Substitutions in a minibinder against a YugN-like protein

The target was a YugN-like family protein from Cohnella, possibly a single domain of it. The site comprised strands rich in charged and polar side chains, together with neighbouring loops.

Target sequence: MLIENTGLNGTQVDLATLDESAEKVGFIRWQWEYTRATYDLKLTDAGTNSDYFLRFSTRAVEGRLENPDAILAIEAVYIGRATFPHGMEYESPVPQPILNTATLRLNELRQLLA

Starting binder, 76 residues in three helices: QEEFERIERELREYLERMRRKFREYAARGDEIGLDILLNQMRDAARRYKDSDYREIYEEMWKFVREIAEVLEALRQ

Here is the predicted structure of the unmutated complex.
């Protein structure tokens, strides 16, 4: 599920600041290479007994991710449900409690990056 | 056995759906769609590393490289 209107898309920030701010909110830099990274936050819903991952993706617009001064742009924010056998899927409805928590965490991140 | 064959069939059907999404996103230059698909396929491929589904794992990783190449080309 794509999350729009977060105020985060297009934000440019250095890697060191993004890592620090994302960690304070509870994100972990998950997939990364020299030019891209994803940041993931696990949310567990007791109602569905399922794990959801709030993810934002980034691309290096200046420098490379081995350098803390690299500039990353946030490109997309979305939530997936962990499934078997496929792994992450993005087409199932997301429970409202998960959406509420995700919104609070994204607002917190936006404030830290402002 | 039957479990292996069922999961293999489900994975191949899944892969076909994702290749269809890839063709659609690539055709319209949808960079956000391709970025999401790339991350999704990397997650899927990592799940089957060192699994009994080695052929599918290799297909997934080849697909990941294809998506990454198209996305990089669009971002120039």
């Amino acid at each position: 599920m794509l999350i729009e209107n977060t105020g985060l898309n297009g934000t440019q920030v250095d890697l060191a600041t993004l890592d620090e701010s994302a960690e304070k909110v509870g994100f972990i830099r998950w997939q990364w290479e020299y030019t891209r990274a994803t940041y993931d936050l696990k949310l567990t819903d007791a109602g569905t007994n399922s794990d959801y991952f709030l993810r934002f993706s980034t691309r290096a617009v200046e420098g490379r991710l081995e350098n803390p001064d690299a500039i990353l742009a946030i490109e997309a924010v979305y939530i997936g449900r962990a499934t078997f056998p496929h792994g992450m899927e993005y087409e199932s409805p997301v429970p409202q409690p998960i959406l509420n928590t995700a919104t609070l965490r994204l607002n917190e991140l936006r404030q830290l990056l402002a | 056995q039957e479990e292996f064959e069922r999961i293999e069939r489900e994975l191949r059907e899944y892969l076909e759906r994702m290749r269809r999404k890839f063709r659609e996103y690539a055709a319209r230059g949808d960079e956000i769609g391709l970025d999401i698909l790339l991350n999704q396929m990397r997650d899927a491929a990592r799940r089957y590393k060192d699994s009994d589904y080695r052929e599918i794992y290799e297909e997934m990783w080849k697909f990941v490289r294809e998506i990454a190449e198209v996305l990089e080309a669009l971002r120039q």

Every structure and binding outcome described here was computed, and none was measured. The binder's second helix lay across the strands, its first met the target loop around Pro85, and its third ended near target Arg59. Each step modified the working design, the best found so far, and was compared with it.

Step 1 combined L11V, R47Y and R75I. Binder Leu11 had touched target Pro85, Arg47 had met target Phe84 and hydrogen-bonded to the Pro85 backbone, and Arg75 had paired with target Glu75 beside Arg59. So edited, the binder was predicted to bind less strongly. The replacements kept nonpolar contacts but lost the hydrogen bond and salt bridge, either of which may have mattered.

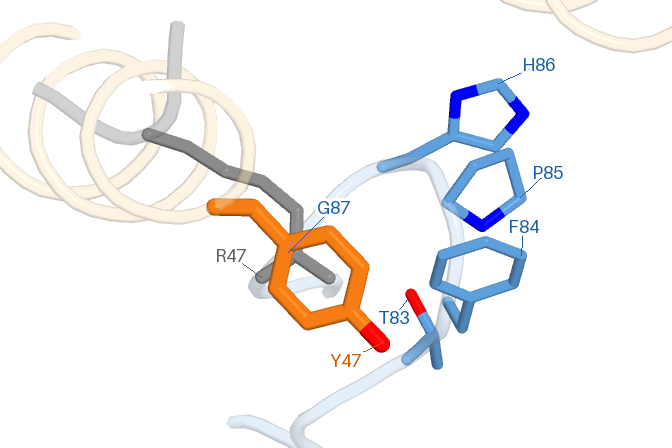
R47Y near target Phe84 and Pro85, with the old side chain gray, the new one orange and target residues blue. The close-ups each come from a single predicted structure, whose polar contacts are dashed; the text goes by what most predictions agree on, which may be fewer bonds.

Step 2 made R47A alone, removing the side chain that reached target Phe84 and Pro85. In this variant, modelled binding was about as strong as before. Alanine made no lasting contact, suggesting that the arginine's interactions were dispensable. The starting sequence remained the working design.

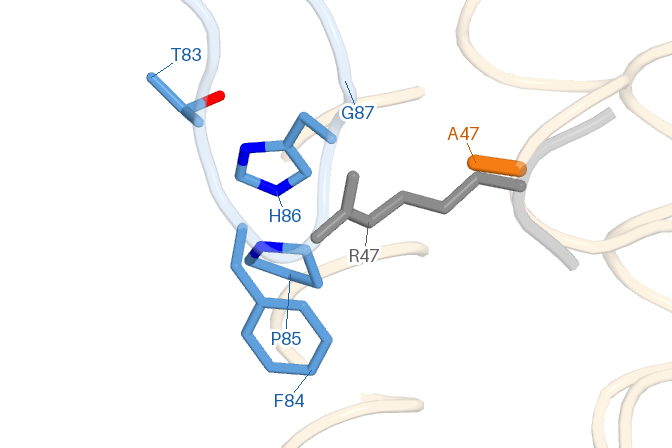
R47A beside target Phe84, Pro85 and His86.

Step 3 paired R47Y with D43T. Binder Asp43 had formed a salt bridge with target Arg55, hydrogen-bonded to Gln31 and touched Met88. Predicted binding deteriorated, and the binder could not be placed reliably. Loss of the charge pair was a plausible cause, although the bulky tyrosine could also have contributed.

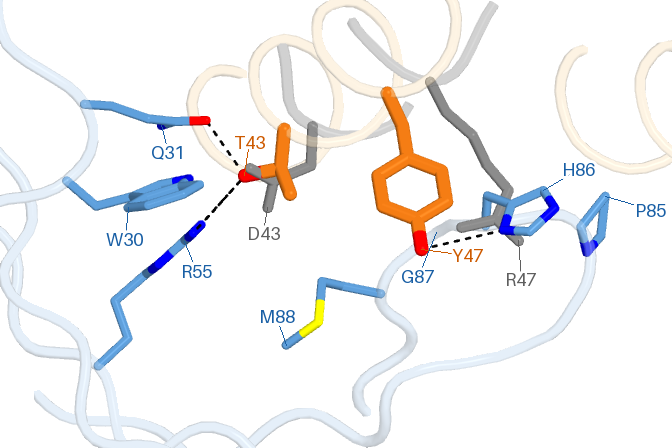
R47Y and D43T near target Gln31, Arg55, Pro85 and Met88.

Step 4 introduced R75Q in the third helix, where arginine had paired with target Glu75 while lying against the likewise positive Arg59. The substitution seemed to help modelled binding and was carried forward. Glutamine stayed against Arg59 and hydrogen-bonded to target Arg36 and Glu75, probably relieving repulsion while preserving polar contact.

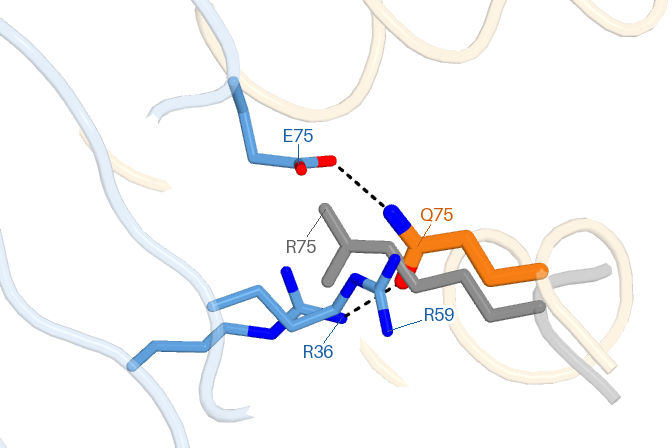
R75Q among target Arg36, Arg59 and Glu75.

Step 5 made N39S in the second helix, where asparagine had touched target Thr38 and hydrogen-bonded to Tyr78. Binding was expected to persist essentially unchanged. Serine kept the Tyr78 bond, met target Arg55 and made a backbone hydrogen bond to Gln31, apparently an even exchange. It was not adopted at this step.

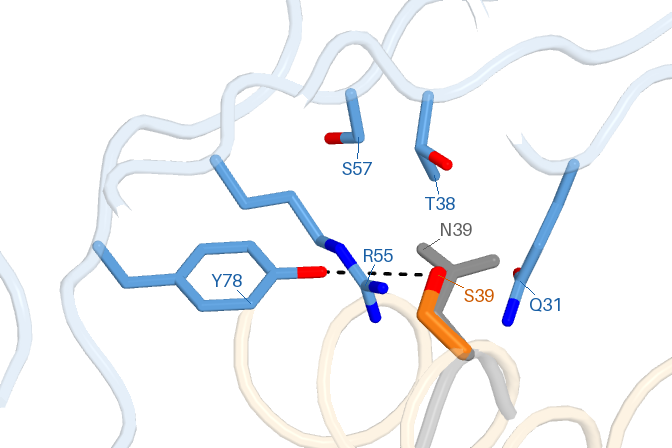
N39S near target Gln31, Thr38, Arg55 and Tyr78.

Step 6 combined D43P and L71S, replacing the binder's partners for target Arg55 and Arg36, respectively. The pair greatly hindered predicted binding, and no dependable arrangement emerged. Proline would remove the salt bridge and could distort the second helix, but its effect was not separated from that of shortening Leu71.

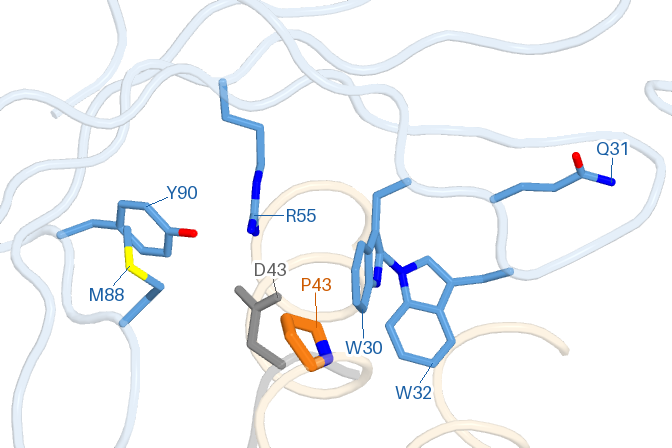
D43P near target Gln31, Arg55 and Met88.

Step 7 joined D35E to D43G. Binder Asp35 had hydrogen-bonded to target Ser57, and Asp43 had engaged Arg55 and Met88. With these substitutions, the binder was predicted to bind far less strongly, and its position became uncertain. Glycine forfeits the charge pair and favors helices poorly, while the longer glutamate may have been repelled by target Glu75.

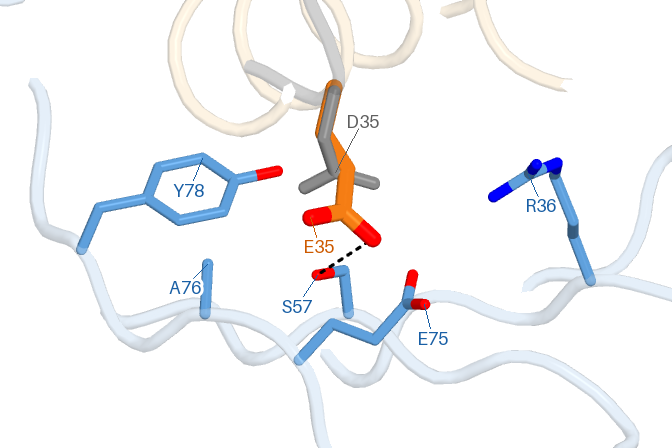
D35E near target Ser57, Glu75 and Tyr78.

Step 8 combined D35E, at the Ser57 contact, with Q40E. Binder Gln40 had hydrogen-bonded to the backbone of target Met88 and rested against Tyr90. Computed binding was far weaker in this variant, which had no well-defined placement. Glutamate lacks glutamine's hydrogen-bond donor, and added negative charge may suit this acidic loop poorly, though neither substitution was tested alone.

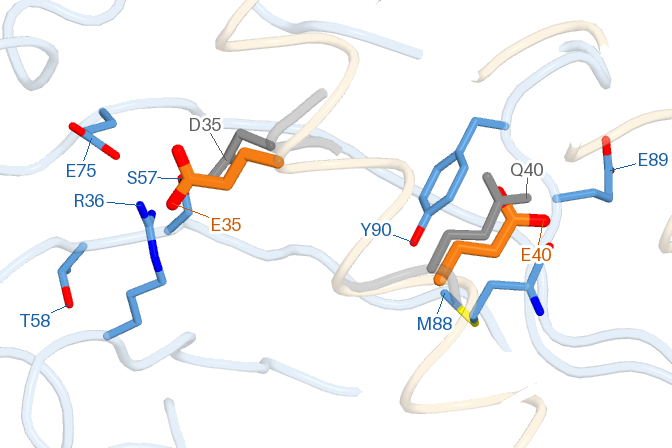
D35E and Q40E near target Ser57, Glu75, Met88 and Tyr90.

Step 9 made L11S in the first helix, where leucine had touched target Pro85. Predicted binding held steady, and the working design was retained. Serine hydrogen-bonded to target His86, while binder Tyr48 lost its bond to the Pro85 backbone. Gains and losses along this loop seemed to cancel.

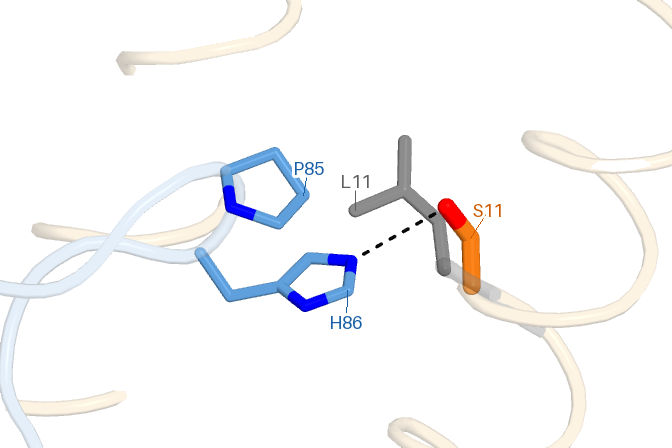
L11S beside target Pro85 and His86.

Step 10 combined D35I and N39S, whose original residues had hydrogen-bonded to target Ser57 and Tyr78, respectively. The pair appeared to help computed binding, and both were kept. Ile35 lay against target Glu75, and Ser39 hydrogen-bonded to Arg55, Tyr78 and, through its backbone, Gln31. Because N39S alone had been neutral in the same design, the gain probably depended on D35I, perhaps through removal of an acid near Glu75.

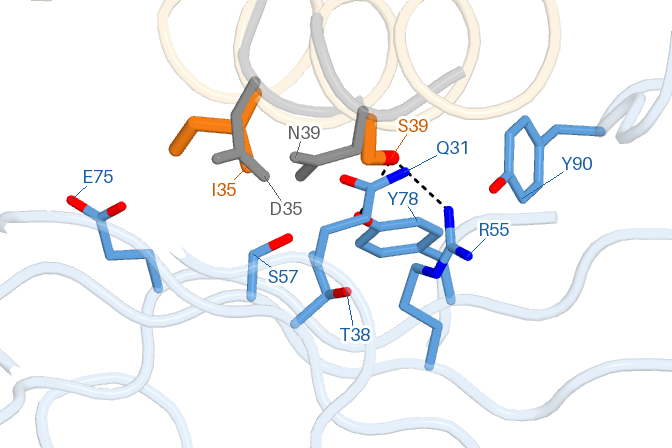
N39S and D35I near target Arg55, Ser57, Glu75 and Tyr78.

Step 11 introduced I7Y and Q40A. Binder Ile7 had touched target Phe84, and Gln40 had engaged Met88 and Tyr90. With both applied, binding was expected to weaken. Tyr7 reached Phe84 and Pro85, while Ala40 still met Tyr90 but could not bond to the Met88 backbone. That loss was a likely, though unisolated, cause.

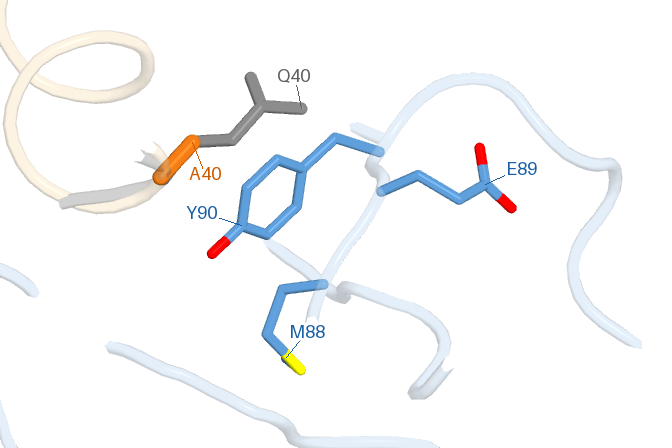
Q40A beside target Met88, Glu89 and Tyr90.

Step 12 made L71M in the third helix, where leucine had rested against target Arg36. For this binder, the substitution hindered predicted binding. Methionine met the same residue, so the contacts did not explain the result.

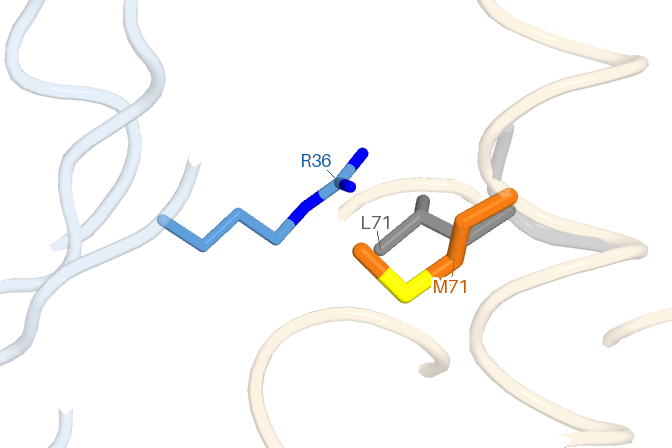
L71M beside target Arg36.

Step 13 combined I7Y, L11S and A68L. Binder Ile7 and Leu11 had touched target Phe84 and Pro85, respectively, whereas Ala68 had no regular partner. The edited binder was predicted to bind more strongly and became the working design. Tyr7 covered Pro85, Ser11 grazed His86 and Leu68 reached target Arg36, although binder Tyr48 lost its hold on Pro85. New nonpolar contact may have helped, but no single substitution could be credited.

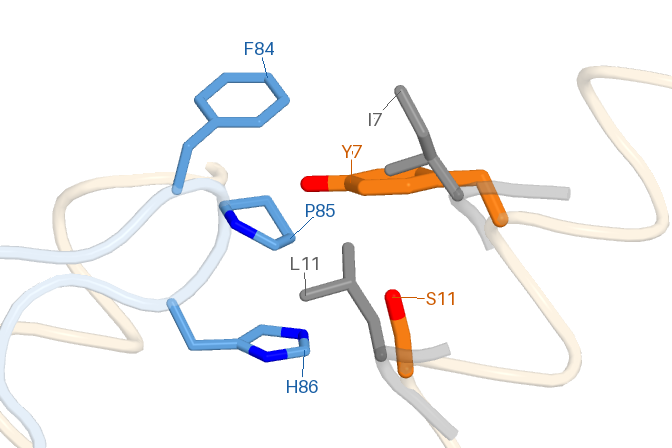
I7Y and L11S beside target Phe84, Pro85 and His86.

Step 14 made A44E, F63L and L71M. Binder Ala44 had brushed target His86, Phe63 had made no consistent contact, and Leu71 had met Arg36. Modelled binding was weaker than in the working design. Glu44 hydrogen-bonded to target His86 and the Gly87 backbone, but Met71 only skimmed Arg36 and binder Leu68 lost it. Since L71M had been unfavorable alone, poorer packing there was a reasonable explanation.

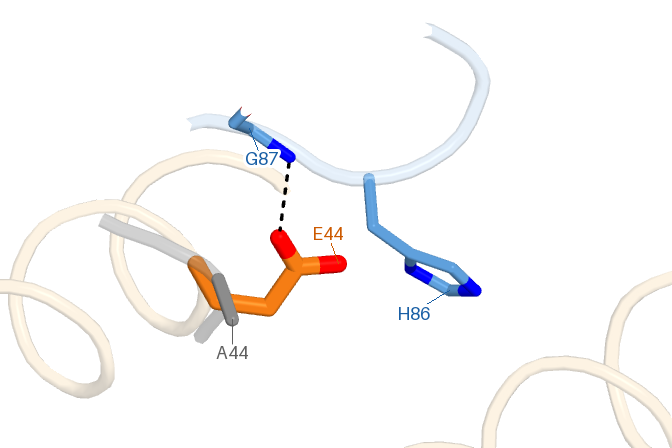
A44E beside target His86 and Gly87.

Step 15 combined S11N, L68I and Q75W. Binder Ser11 had grazed target His86, Leu68 had met Arg36, and Gln75 had hydrogen-bonded to Arg36, Arg59 and Glu75. The set seemed to hurt predicted binding. Asn11 bonded to His86, and Trp75 lay against both arginines without glutamine's hydrogen bonds, while binder residues 68 and 71 lost Arg36. The third helix's losses probably outweighed gains elsewhere.

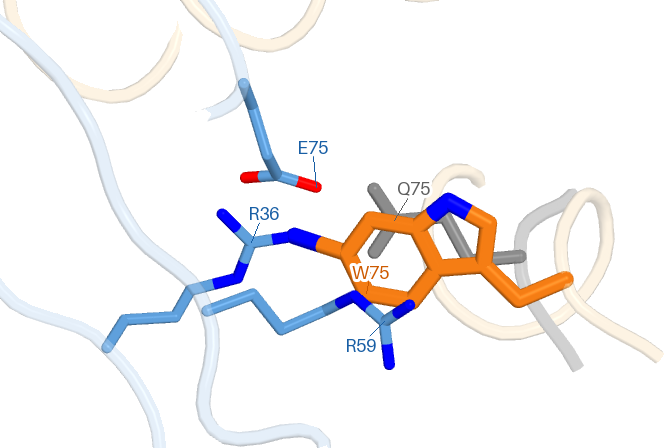
Q75W among target Arg36, Arg59 and Glu75.

Step 16 introduced R42E in the second helix, where arginine had lain against target Gln31. Binding was expected to weaken. Glutamate found no stable partner, and binder Ser39 and Asp43 both lost hydrogen bonds to Gln31. The reversed charge may have been repelled by target Glu33, which had paired with Arg42 in the starting design.

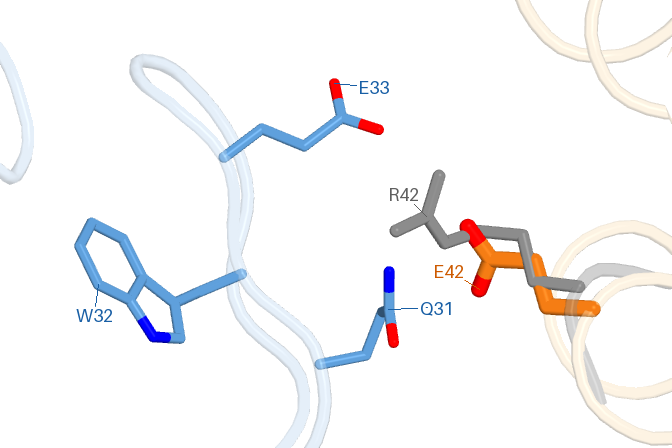
R42E near target Gln31, Trp32 and Glu33.

Step 17 made Y53H at a binder loop position with no persistent target contact. The substitution was about neutral for predicted binding and was not kept. Histidine also found no partner, consistent with a position outside the interface.

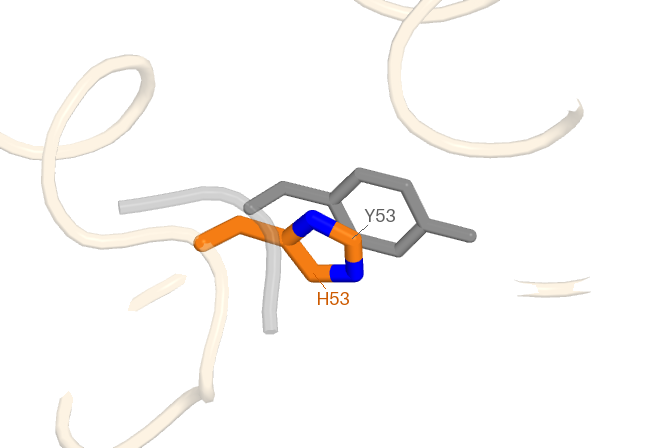
Y53H, with no target residue near enough to be drawn.

Step 18 paired Y14I with S39Q. Binder Tyr14 had touched target His86, and Ser39 had bonded to Gln31, Arg55 and Tyr78. So edited, the binder was predicted to bind far less strongly. Ile14 still met His86, but Gln39 exchanged serine's hydrogen bonds for one to target Thr38, and binder Asp43 lost its bond to Gln31. Glutamine may have crowded this polar cluster, although loss of the aromatic ring could also have counted.

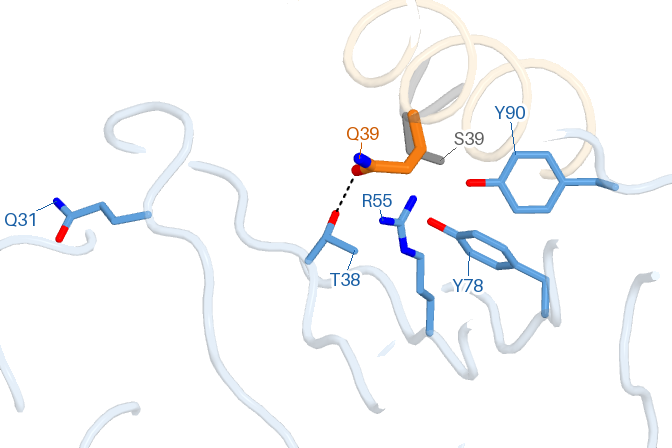
S39Q near target Gln31, Thr38, Arg55 and Tyr78.

The best design overall came from step 13 and carried I7Y, L11S, D35I, N39S, A68L and R75Q. It was predicted to bind far better than the starting binder, with a confidently modelled interface.

Final sequence: QEEFERYERESREYLERMRRKFREYAARGDEIGLIILLSQMRDAARRYKDSDYREIYEEMWKFVREILEVLEALQQ

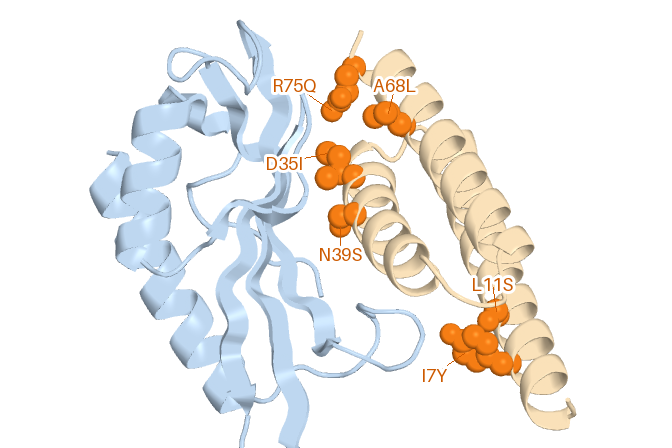
The final complex, with the target pale blue, the binder pale orange and side chains differing from the start as orange spheres.

The predictions favored an interface centred on the binder's second helix: Asp43 opposite target Arg55, a hydrogen-bond donor at position 40 for the Met88 backbone, arginine at 42 beside Gln31, and a small polar residue at 39. Isoleucines at binder positions 32, 35 and 36 supplied adjoining nonpolar contact. On the third helix, the models favored leucines at 68 and 71 against target Arg36, and neutral, polar glutamine at 75 among the target's mixed charges. Binder Tyr7, Tyr14 and Tyr48 covered target Pro85 and His86, where binder positions 11 and 47 tolerated smaller residues. The predictions argued against glutamate at 42 and methionine at 71 and, from combined substitutions only, against replacing Asp43 or Gln40, or placing glutamate at 35, glutamine at 39 or bulky hydrophobic residues at 75.